Fitting a minibinder to a bacterial C_GCAxxG_C_C family protein

A surface that mixes tyrosine rings and aliphatic side chains with charged groups poses a problem of sorting. A binder must cover the nonpolar parts while leaving polar groups either a partner or access to water. Here the surface is a mostly helical site on a bacterial C_GCAxxG_C_C family protein, and a 69-residue minibinder meets it with a strand and two helices. All structures and binding effects described here are inferred by computation, not observed in experiments.

Target sequence: MNLVKTDDYPEKAASFFYAGYNCAQATALAFAEFFDLKTTDVQKAMAGFGGGFSGRRETCGAISAMVYILGLAHGDYDPNDNDKKTVFYELVRSAIEDFEKEFGTTICKNLLEEYDINPQKNPQVRDEAYYRSRPCALFIKKAARLIAKNLQRKELA

Starting binder: QRYRVRLGDRVLVLSPEDFSSMIALEEDHHHLMRRLRREGASEAALREARRAYYAIMSAIFARLVREQQ

Predicted structure:
């Protein structure tokens, strides 16, 4: 039995972020192979969620990607089975709450304000100043760790 | 395995050791800043901790740029 190792996925997700992908793409791409998905399909599906909905600085893209990946793992239930839908919603909310325990919020604007960042709505160049100031790899790694822990529990159950 | 890092118009190639060290440093800095804020650290102390982190990160990127030119 090869258990999902929670430590491998945060680093993999961060590597996509440093390669230039947005926070939603980076988080989800770390799990594309696990679900036997084409990387280009995941890249496209997540593209608009970066910058908290394309620079609106709403929901953190890492959270949006986590919700998407948890749906891939658990969302194949009868849409009219309210009990299973409820269980799935509880699972997703629990993961989001675990993220909130560490960072205090799920909102991109508020996450960045904690680091004294007032971001532009348009994408910025990935230069040294960008990487020094932006904490986004932290959020990506946390979301990936929460996904991986969920997948590990699923394997053991 | 090698990690590709976009830096402006160039792509830096990092060893697993360098990449892991960089992301660990970011996480350590995050935890330090959280602790300092909880302890009521002054704005000057917070700025000093950030400057130290920035200096280390800048040195890492400068070394990688030199090695890959």
């Amino acid at each position: 039995m090869n258990l999902v190792k929670t430590d491998d996925y945060p680093e993999k997700a961060a590597s996509f972020f440093y390669a230039g992908y947005n926070c939603a793409q980076a988080t989800a791409l770390a799990f594309a192979e696990f679900f036997d998905l084409k990387t280009t399909d995941v890249q496209k599906a997540m593209a608009g969620f970066g910058g908290g909905f394309s620079g609106r600085r709403e929901t953190c893209g890492a959270i949006s990607a986590m919700v998407y990946i948890l749906g891939l793992a658990h969302g194949d239930y009868d849409p009219n089975d309210n009990d299973k839908k409820t269980v799935f919603y509880e699972l997703v909310r629990s993961a989001i709450e675990d993220f909130e325990k560490e960072f205090g919020t799920t909102i991109c604007k508020n996450l960045l304000e904690e680091y004294d960042i007032n971001p532009q709505k348009n994408p910025q160049v990935r230069d040294e100043a960008y990487y020094r100031s932006r904490p986004c790899a932290l959020f990506i790694k946390k979301a990936a760790r929460l996904i991986a822990k969920n997948l590990q529990r699923k394997e053991l159950a | 395995q090698r990690y590709r890092v976009r830096l402006g118009d160039r792509v830096l190639v990092l060893s697993p050791e360098d990449f892991s060290s960089m992301i660990a440093l970011e996480e350590d800095h995050h935890h330090l800043m959280r602790r300092l804020r909880r302890e009521g650290a002054s704005e000057a102390a917070l700025r000093e901790a950030r400057r130290a982190y920035y200096a280390i990160m800048s040195a890492i990127f400068a070394r990688l740029v030199r090695e890959q030119q």

Each step makes one replacement in the running best, which at first is the starting binder.

Step 1 is S58->D, in the binder's second helix, where serine hydrogen-bonds to target E128 and R132. Versus the running best, the variant is predicted to bind better. Aspartate gives up the bond to E128 and forms a salt bridge with R132, and this charge pairing probably accounts for the gain, although several other contacts shift too. D58 is carried forward.

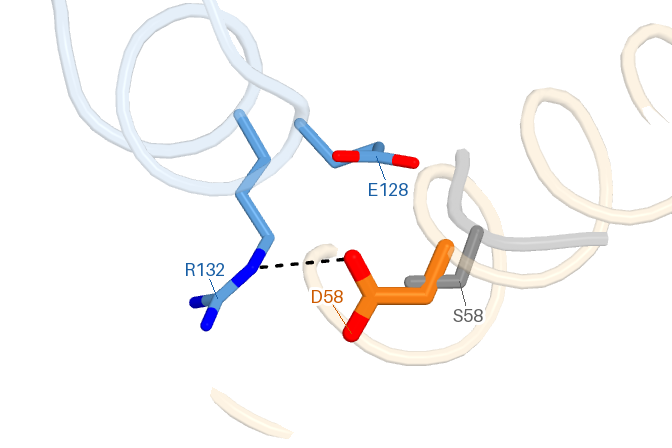
S58->D beside target E128 and R132, with the old side chain gray, the new one orange and target residues blue. Throughout, dashed lines are the polar contacts of just the one model drawn; the description keeps to bonds found in a majority of the models.

Step 2 is E26->L, in the first helix, where glutamate hydrogen-bonds to target Y18 and touches L138. Following this replacement, the binder is expected to hold the target more tightly. Leucine rests against target P135 and L138, while binder I23 gains contact with Y18. This nonpolar patch seems to suit a hydrocarbon better than a carboxylate, which is costly to strip of water, even though some polar contacts are lost. L26 is kept.

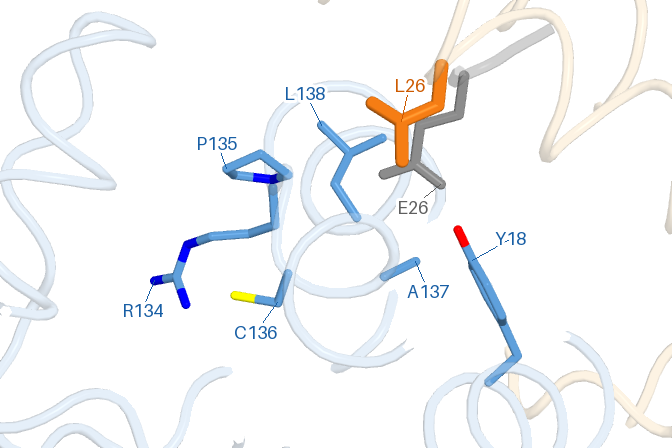
E26->L with target Y18 and the stretch from R134 to L138.

Step 3 is F61->L, in the second helix, where the ring lies against target E128 and Y131. Under this replacement, modelled affinity drops sharply. Leucine still touches E128 but no longer meets Y131, which suggests that hydrophobicity without the ring's reach is insufficient. F61 stays.

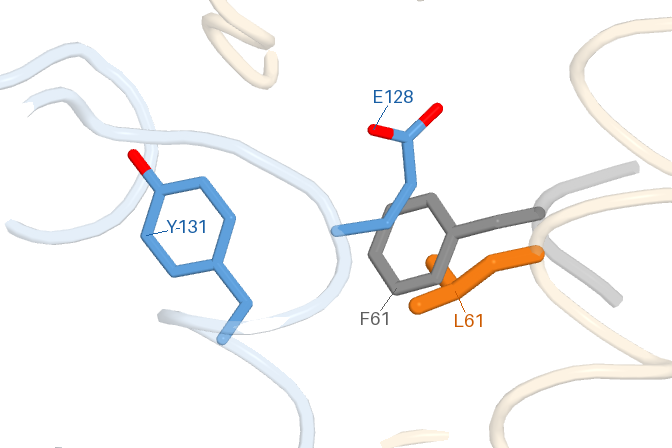
F61->L with target E128 and Y131.

Step 4 is V65->K, further along that helix, where valine only grazes target E128. The prediction is that binding changes little. Lysine forms a salt bridge with E128, but at the edge of an interface, competition from water and the cost of ordering a flexible side chain may cancel the benefit. V65 stays.

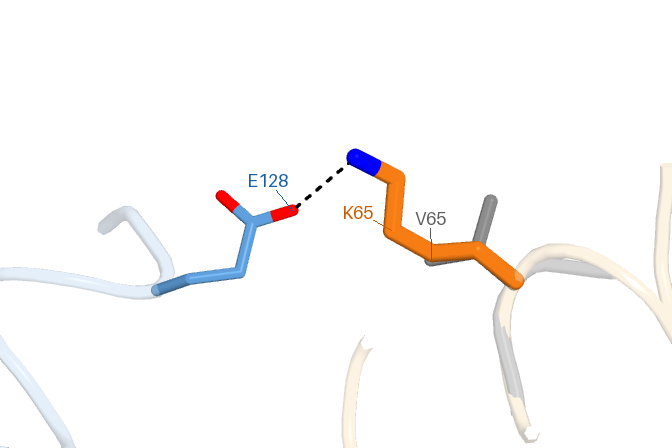
V65->K with target E128.

Step 5 is L7->F, on the binder's strand, where leucine nestles against target D127, E128 and Y131. The binder bearing it falls far short of the running best in the prediction. Phenylalanine retains D127 and E128 but loses Y131, and binder D58 ends up near the like charge of target E128. The flat ring probably fits poorly where the branched side chain sat. L7 stays.

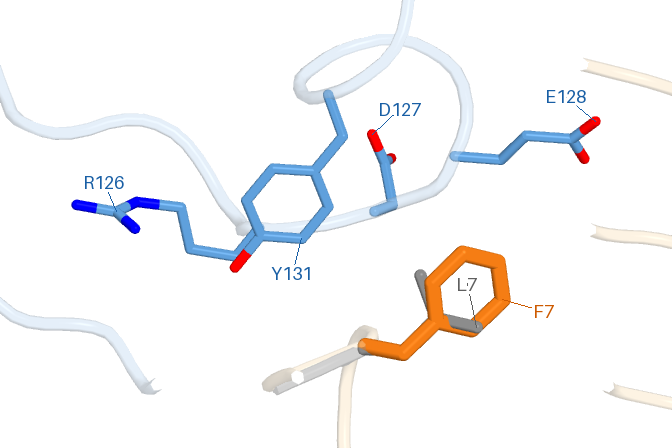
L7->F with target R126, D127, E128 and Y131.

Step 6 is R34->H, in the first helix, where arginine touches target E102. The computed verdict is roughly neutral for binding. Histidine instead hydrogen-bonds to target E114 and leans on Y115, apparently an exchange of similar value. R34 is retained.

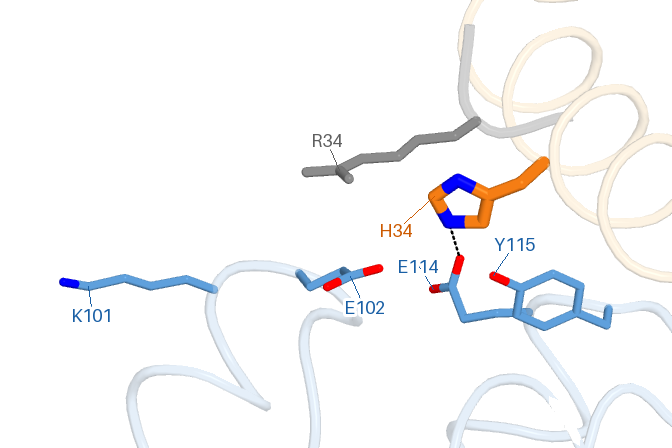
R34->H with target K101, E102, E114 and Y115.

Step 7 is M33->L, in the first helix, where methionine has no persistent contact with the target. Versus the running best, this variant is predicted to bind better. Leucine settles against target Y115, and its less flexible side chain plausibly gives the ring a steadier nonpolar partner. L33 joins L26 and D58 in the running best.

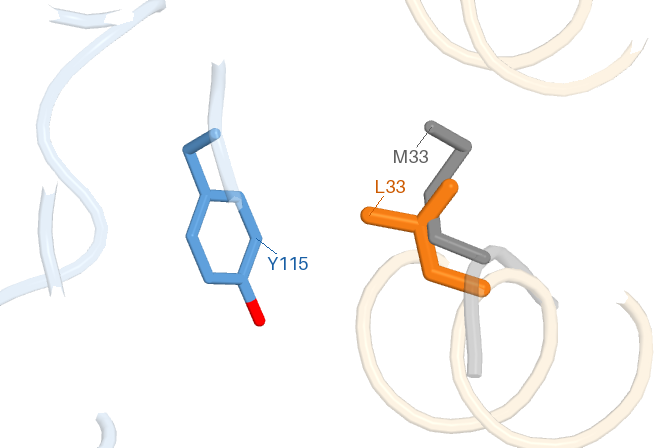
M33->L with target Y115.

Step 8 is H29->K, one helical turn away, where histidine also lies against target Y115. Following the replacement, the binder is expected to hold less tightly. Lysine leaves Y115 and hydrogen-bonds to the backbone of target R132, which seems a poor return for the contact between rings. H29 stays.

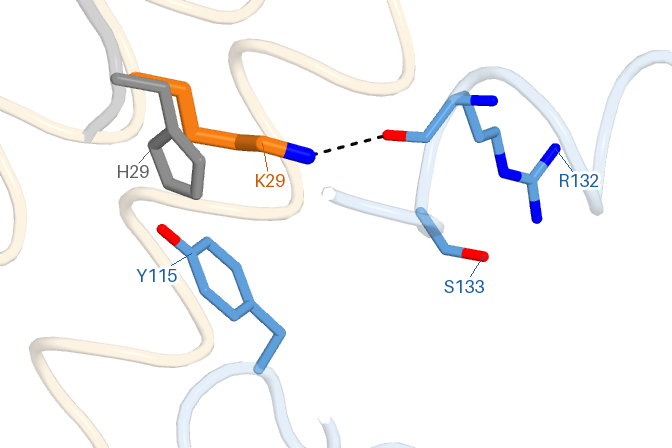
H29->K with target Y115, R132 and S133.

Step 9 returns to F61->L, now with binder L33 present and the phenylalanine still against target E128 and Y131. Under this replacement, computed affinity goes down. Leucine again keeps only E128, supporting the inference that position 61 needs to reach Y131. The running best is unchanged.

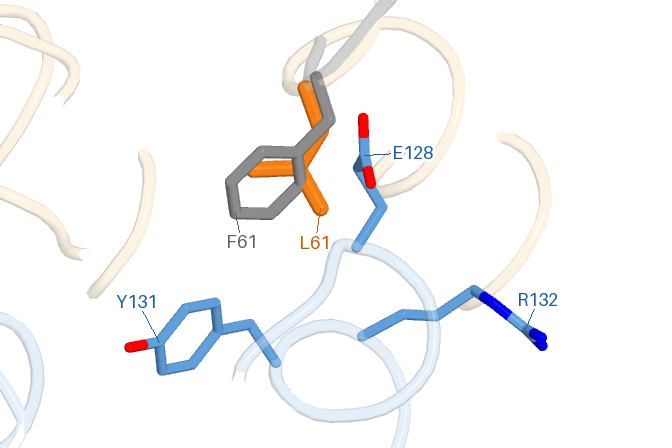
F61->L with target E128, Y131 and R132.

Step 10 is L7->S, replacing the strand leucine that touches target D127, E128 and Y131. The prediction is reduced binding. Serine hydrogen-bonds to the backbone and side chain of E128, but the nonpolar contacts disappear, as does the contact of binder R6 with target R126. The new bonds apparently cannot make up for the lost packing. L7 stays.

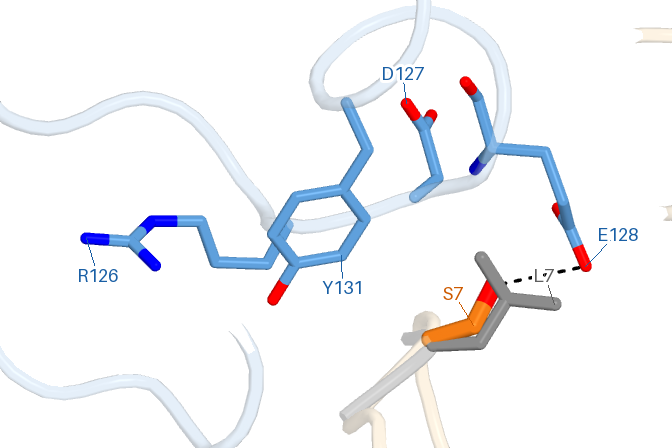
L7->S with target R126, D127, E128 and Y131.

Step 11 is I23->Y, in the first helix, where isoleucine touches target Y18 and K141. The binder bearing it is predicted to underperform the running best. Tyrosine lies against target A137, L138 and K141 but leaves Y18, and binder E27 loses its salt bridge to K141. Either loss could explain the result, and both may stem from the larger ring. I23 stays.

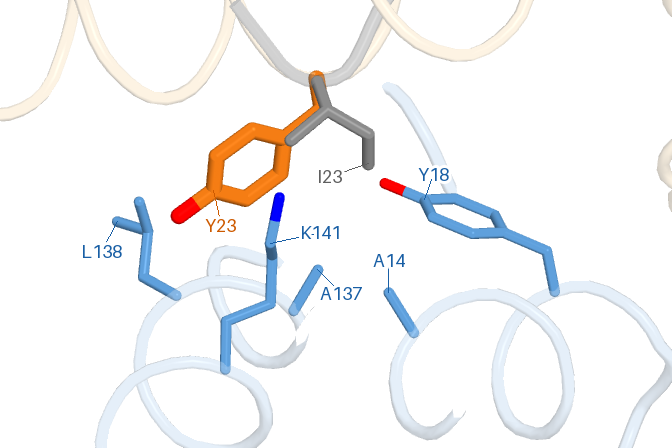
I23->Y with target A14, Y18, A137, L138 and K141.

Step 12 is R34->W, at the first-helix arginine that touches target E102. The computed verdict is strongly destabilizing for binding. Tryptophan reaches target F103, L111 and F139, but the binder sits differently, and on its distant strand Y3 loses target E11 and V5 loses target Y131. Since histidine is tolerated here, the likely cause is the bulk of the indole more than the absence of arginine. R34 stays.

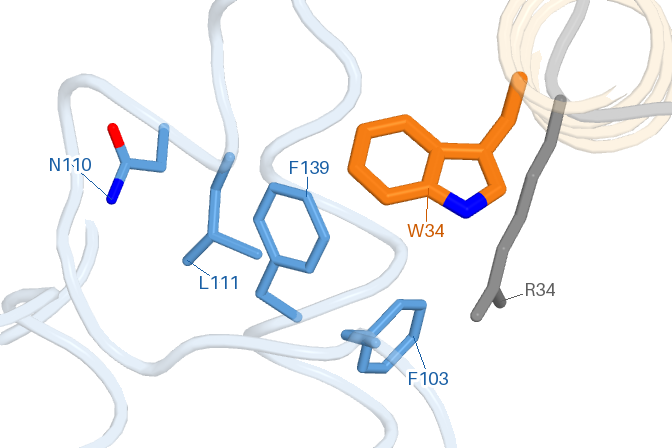
R34->W with target F103, N110, L111 and F139, the old binder superimposed on the new pose.

Step 13 is R6->V, on the strand, where arginine touches target A19 and R126 while its backbone hydrogen-bonds to Y18 and Y131. Versus the running best, the variant is predicted to bind about equally well. Valine loses R126 but preserves A19 and the backbone bonds, so this position appears to work mainly through its main chain. R6 is retained.

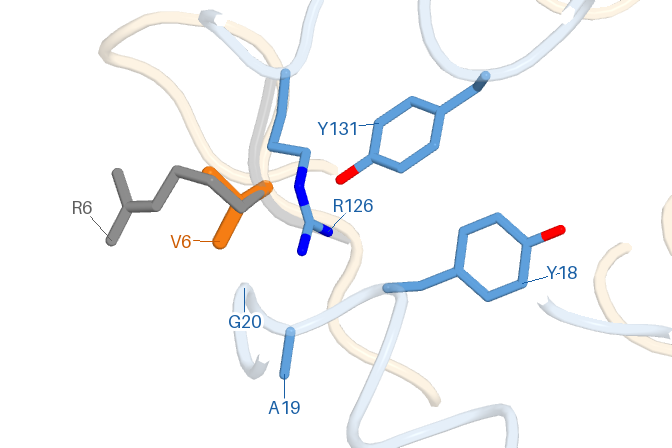
R6->V with target Y18, A19, G20, R126 and Y131.

Step 14 is R50->H, in the second helix, where arginine lies against target D116 and forms a salt bridge with it. Following this replacement, weaker binding is expected. Histidine touches target Y115 instead. Being shorter and mostly uncharged, it probably cannot replace the ion pair. R50 stays.

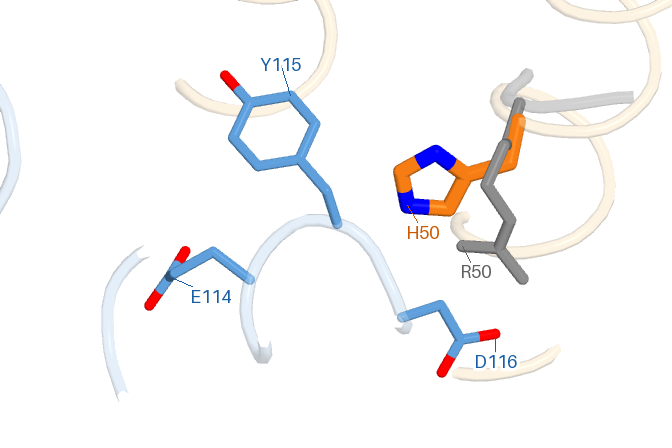
R50->H with target E114, Y115 and D116.

Step 15 is R50->Y, at the same partner of target D116. Under this replacement, modelled affinity falls steeply. Tyrosine touches target Y115 and D116 and hydrogen-bonds to the backbone of E114, yet the salt bridge is gone and binder Y54 loses target S133. Both replacements at position 50 point to the value of positive charge opposite D116. R50 again stays.

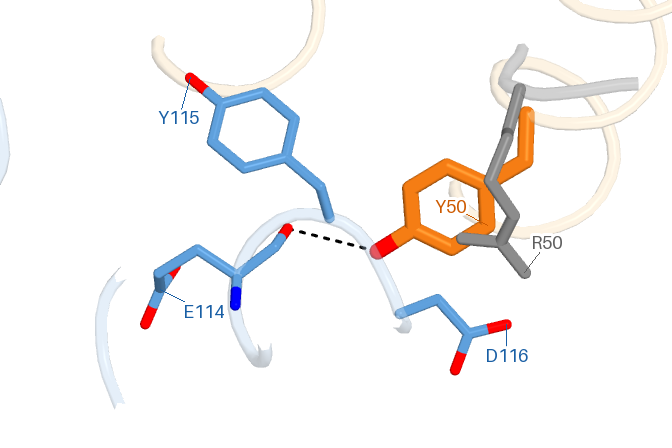
R50->Y with target E114, Y115 and D116.

Step 16 is L7->H, at the strand leucine beside target D127, E128 and Y131. The prediction is greatly reduced binding. Histidine touches D127 and hydrogen-bonds to E128 but misses Y131. Phenylalanine, serine and histidine differ widely in size and polarity, so their shared loss of Y131 is the likeliest common cause. L7 stays.

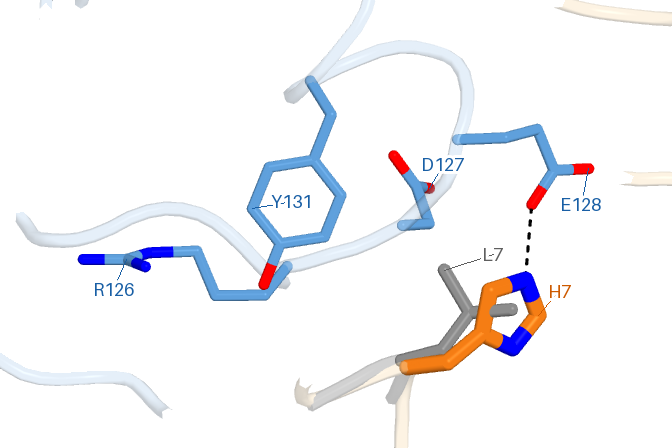
L7->H with target R126, D127, E128 and Y131.

Step 17 is M22->Y, in the first helix, where methionine rests on target Y18. The binder bearing it is predicted to underperform the running best. Tyrosine keeps Y18 and adds a hydrogen bond to the backbone of target Y131, so the contacts do not explain the decline. M22 stays.

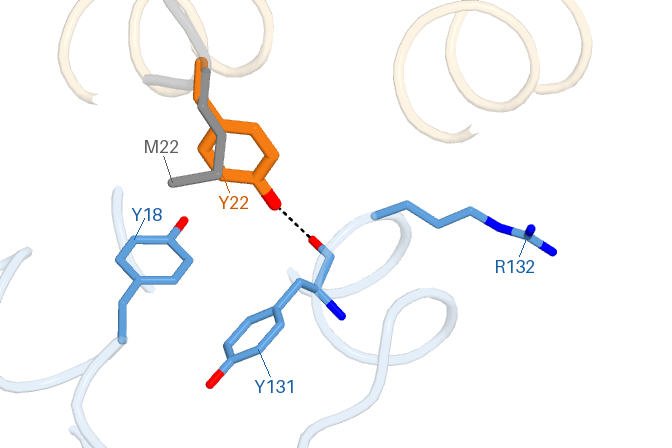
M22->Y with target Y18, Y131 and R132.

The best design overall carries S58->D, E26->L and M33->L. It is predicted to bind far better than the starting binder, and its interface is modelled with confidence.

Final binder: QRYRVRLGDRVLVLSPEDFSSMIALLEDHHHLLRRLRREGASEAALREARRAYYAIMDAIFARLVREQQ

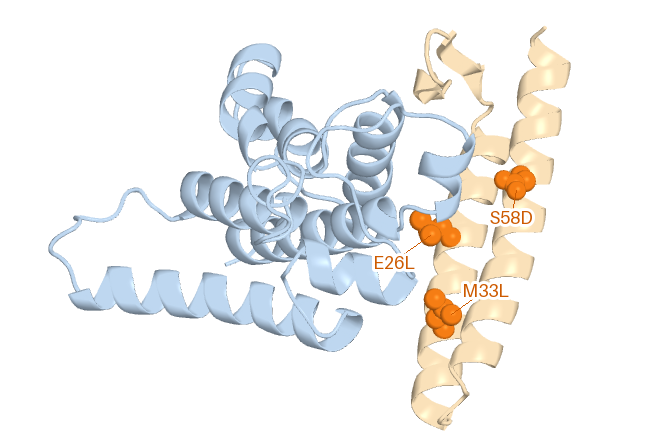
The final complex, with the target pale blue, the binder pale orange and the side chains that differ from the start as orange spheres.

The predictions favor a binder that covers this target's tyrosines and nearby nonpolar surface with closely fitting side chains. Binder L7 and F61 meet target Y131, binder M22 and I23 meet Y18, and binder H29 and L33 meet Y115, while binder L26 covers target P135 and L138. Around these, the favored charges are binder D58 opposite target R132 and binder R50 opposite target D116, and the pairing of binder E27 with target K141 may also matter. Binder position 6 tolerates valine with its backbone bonds intact, position 34 tolerates histidine, and lysine at 65 brings no clear gain.

The predictions disfavor bulky rings at binder positions 22, 23 and 34, rings or serine at 7, lysine at 29, loss of the charge at 50, and leucine in place of the ring at 61. Above all, they favor keeping the contacts with target Y131 and Y115 over trading them for new hydrogen bonds.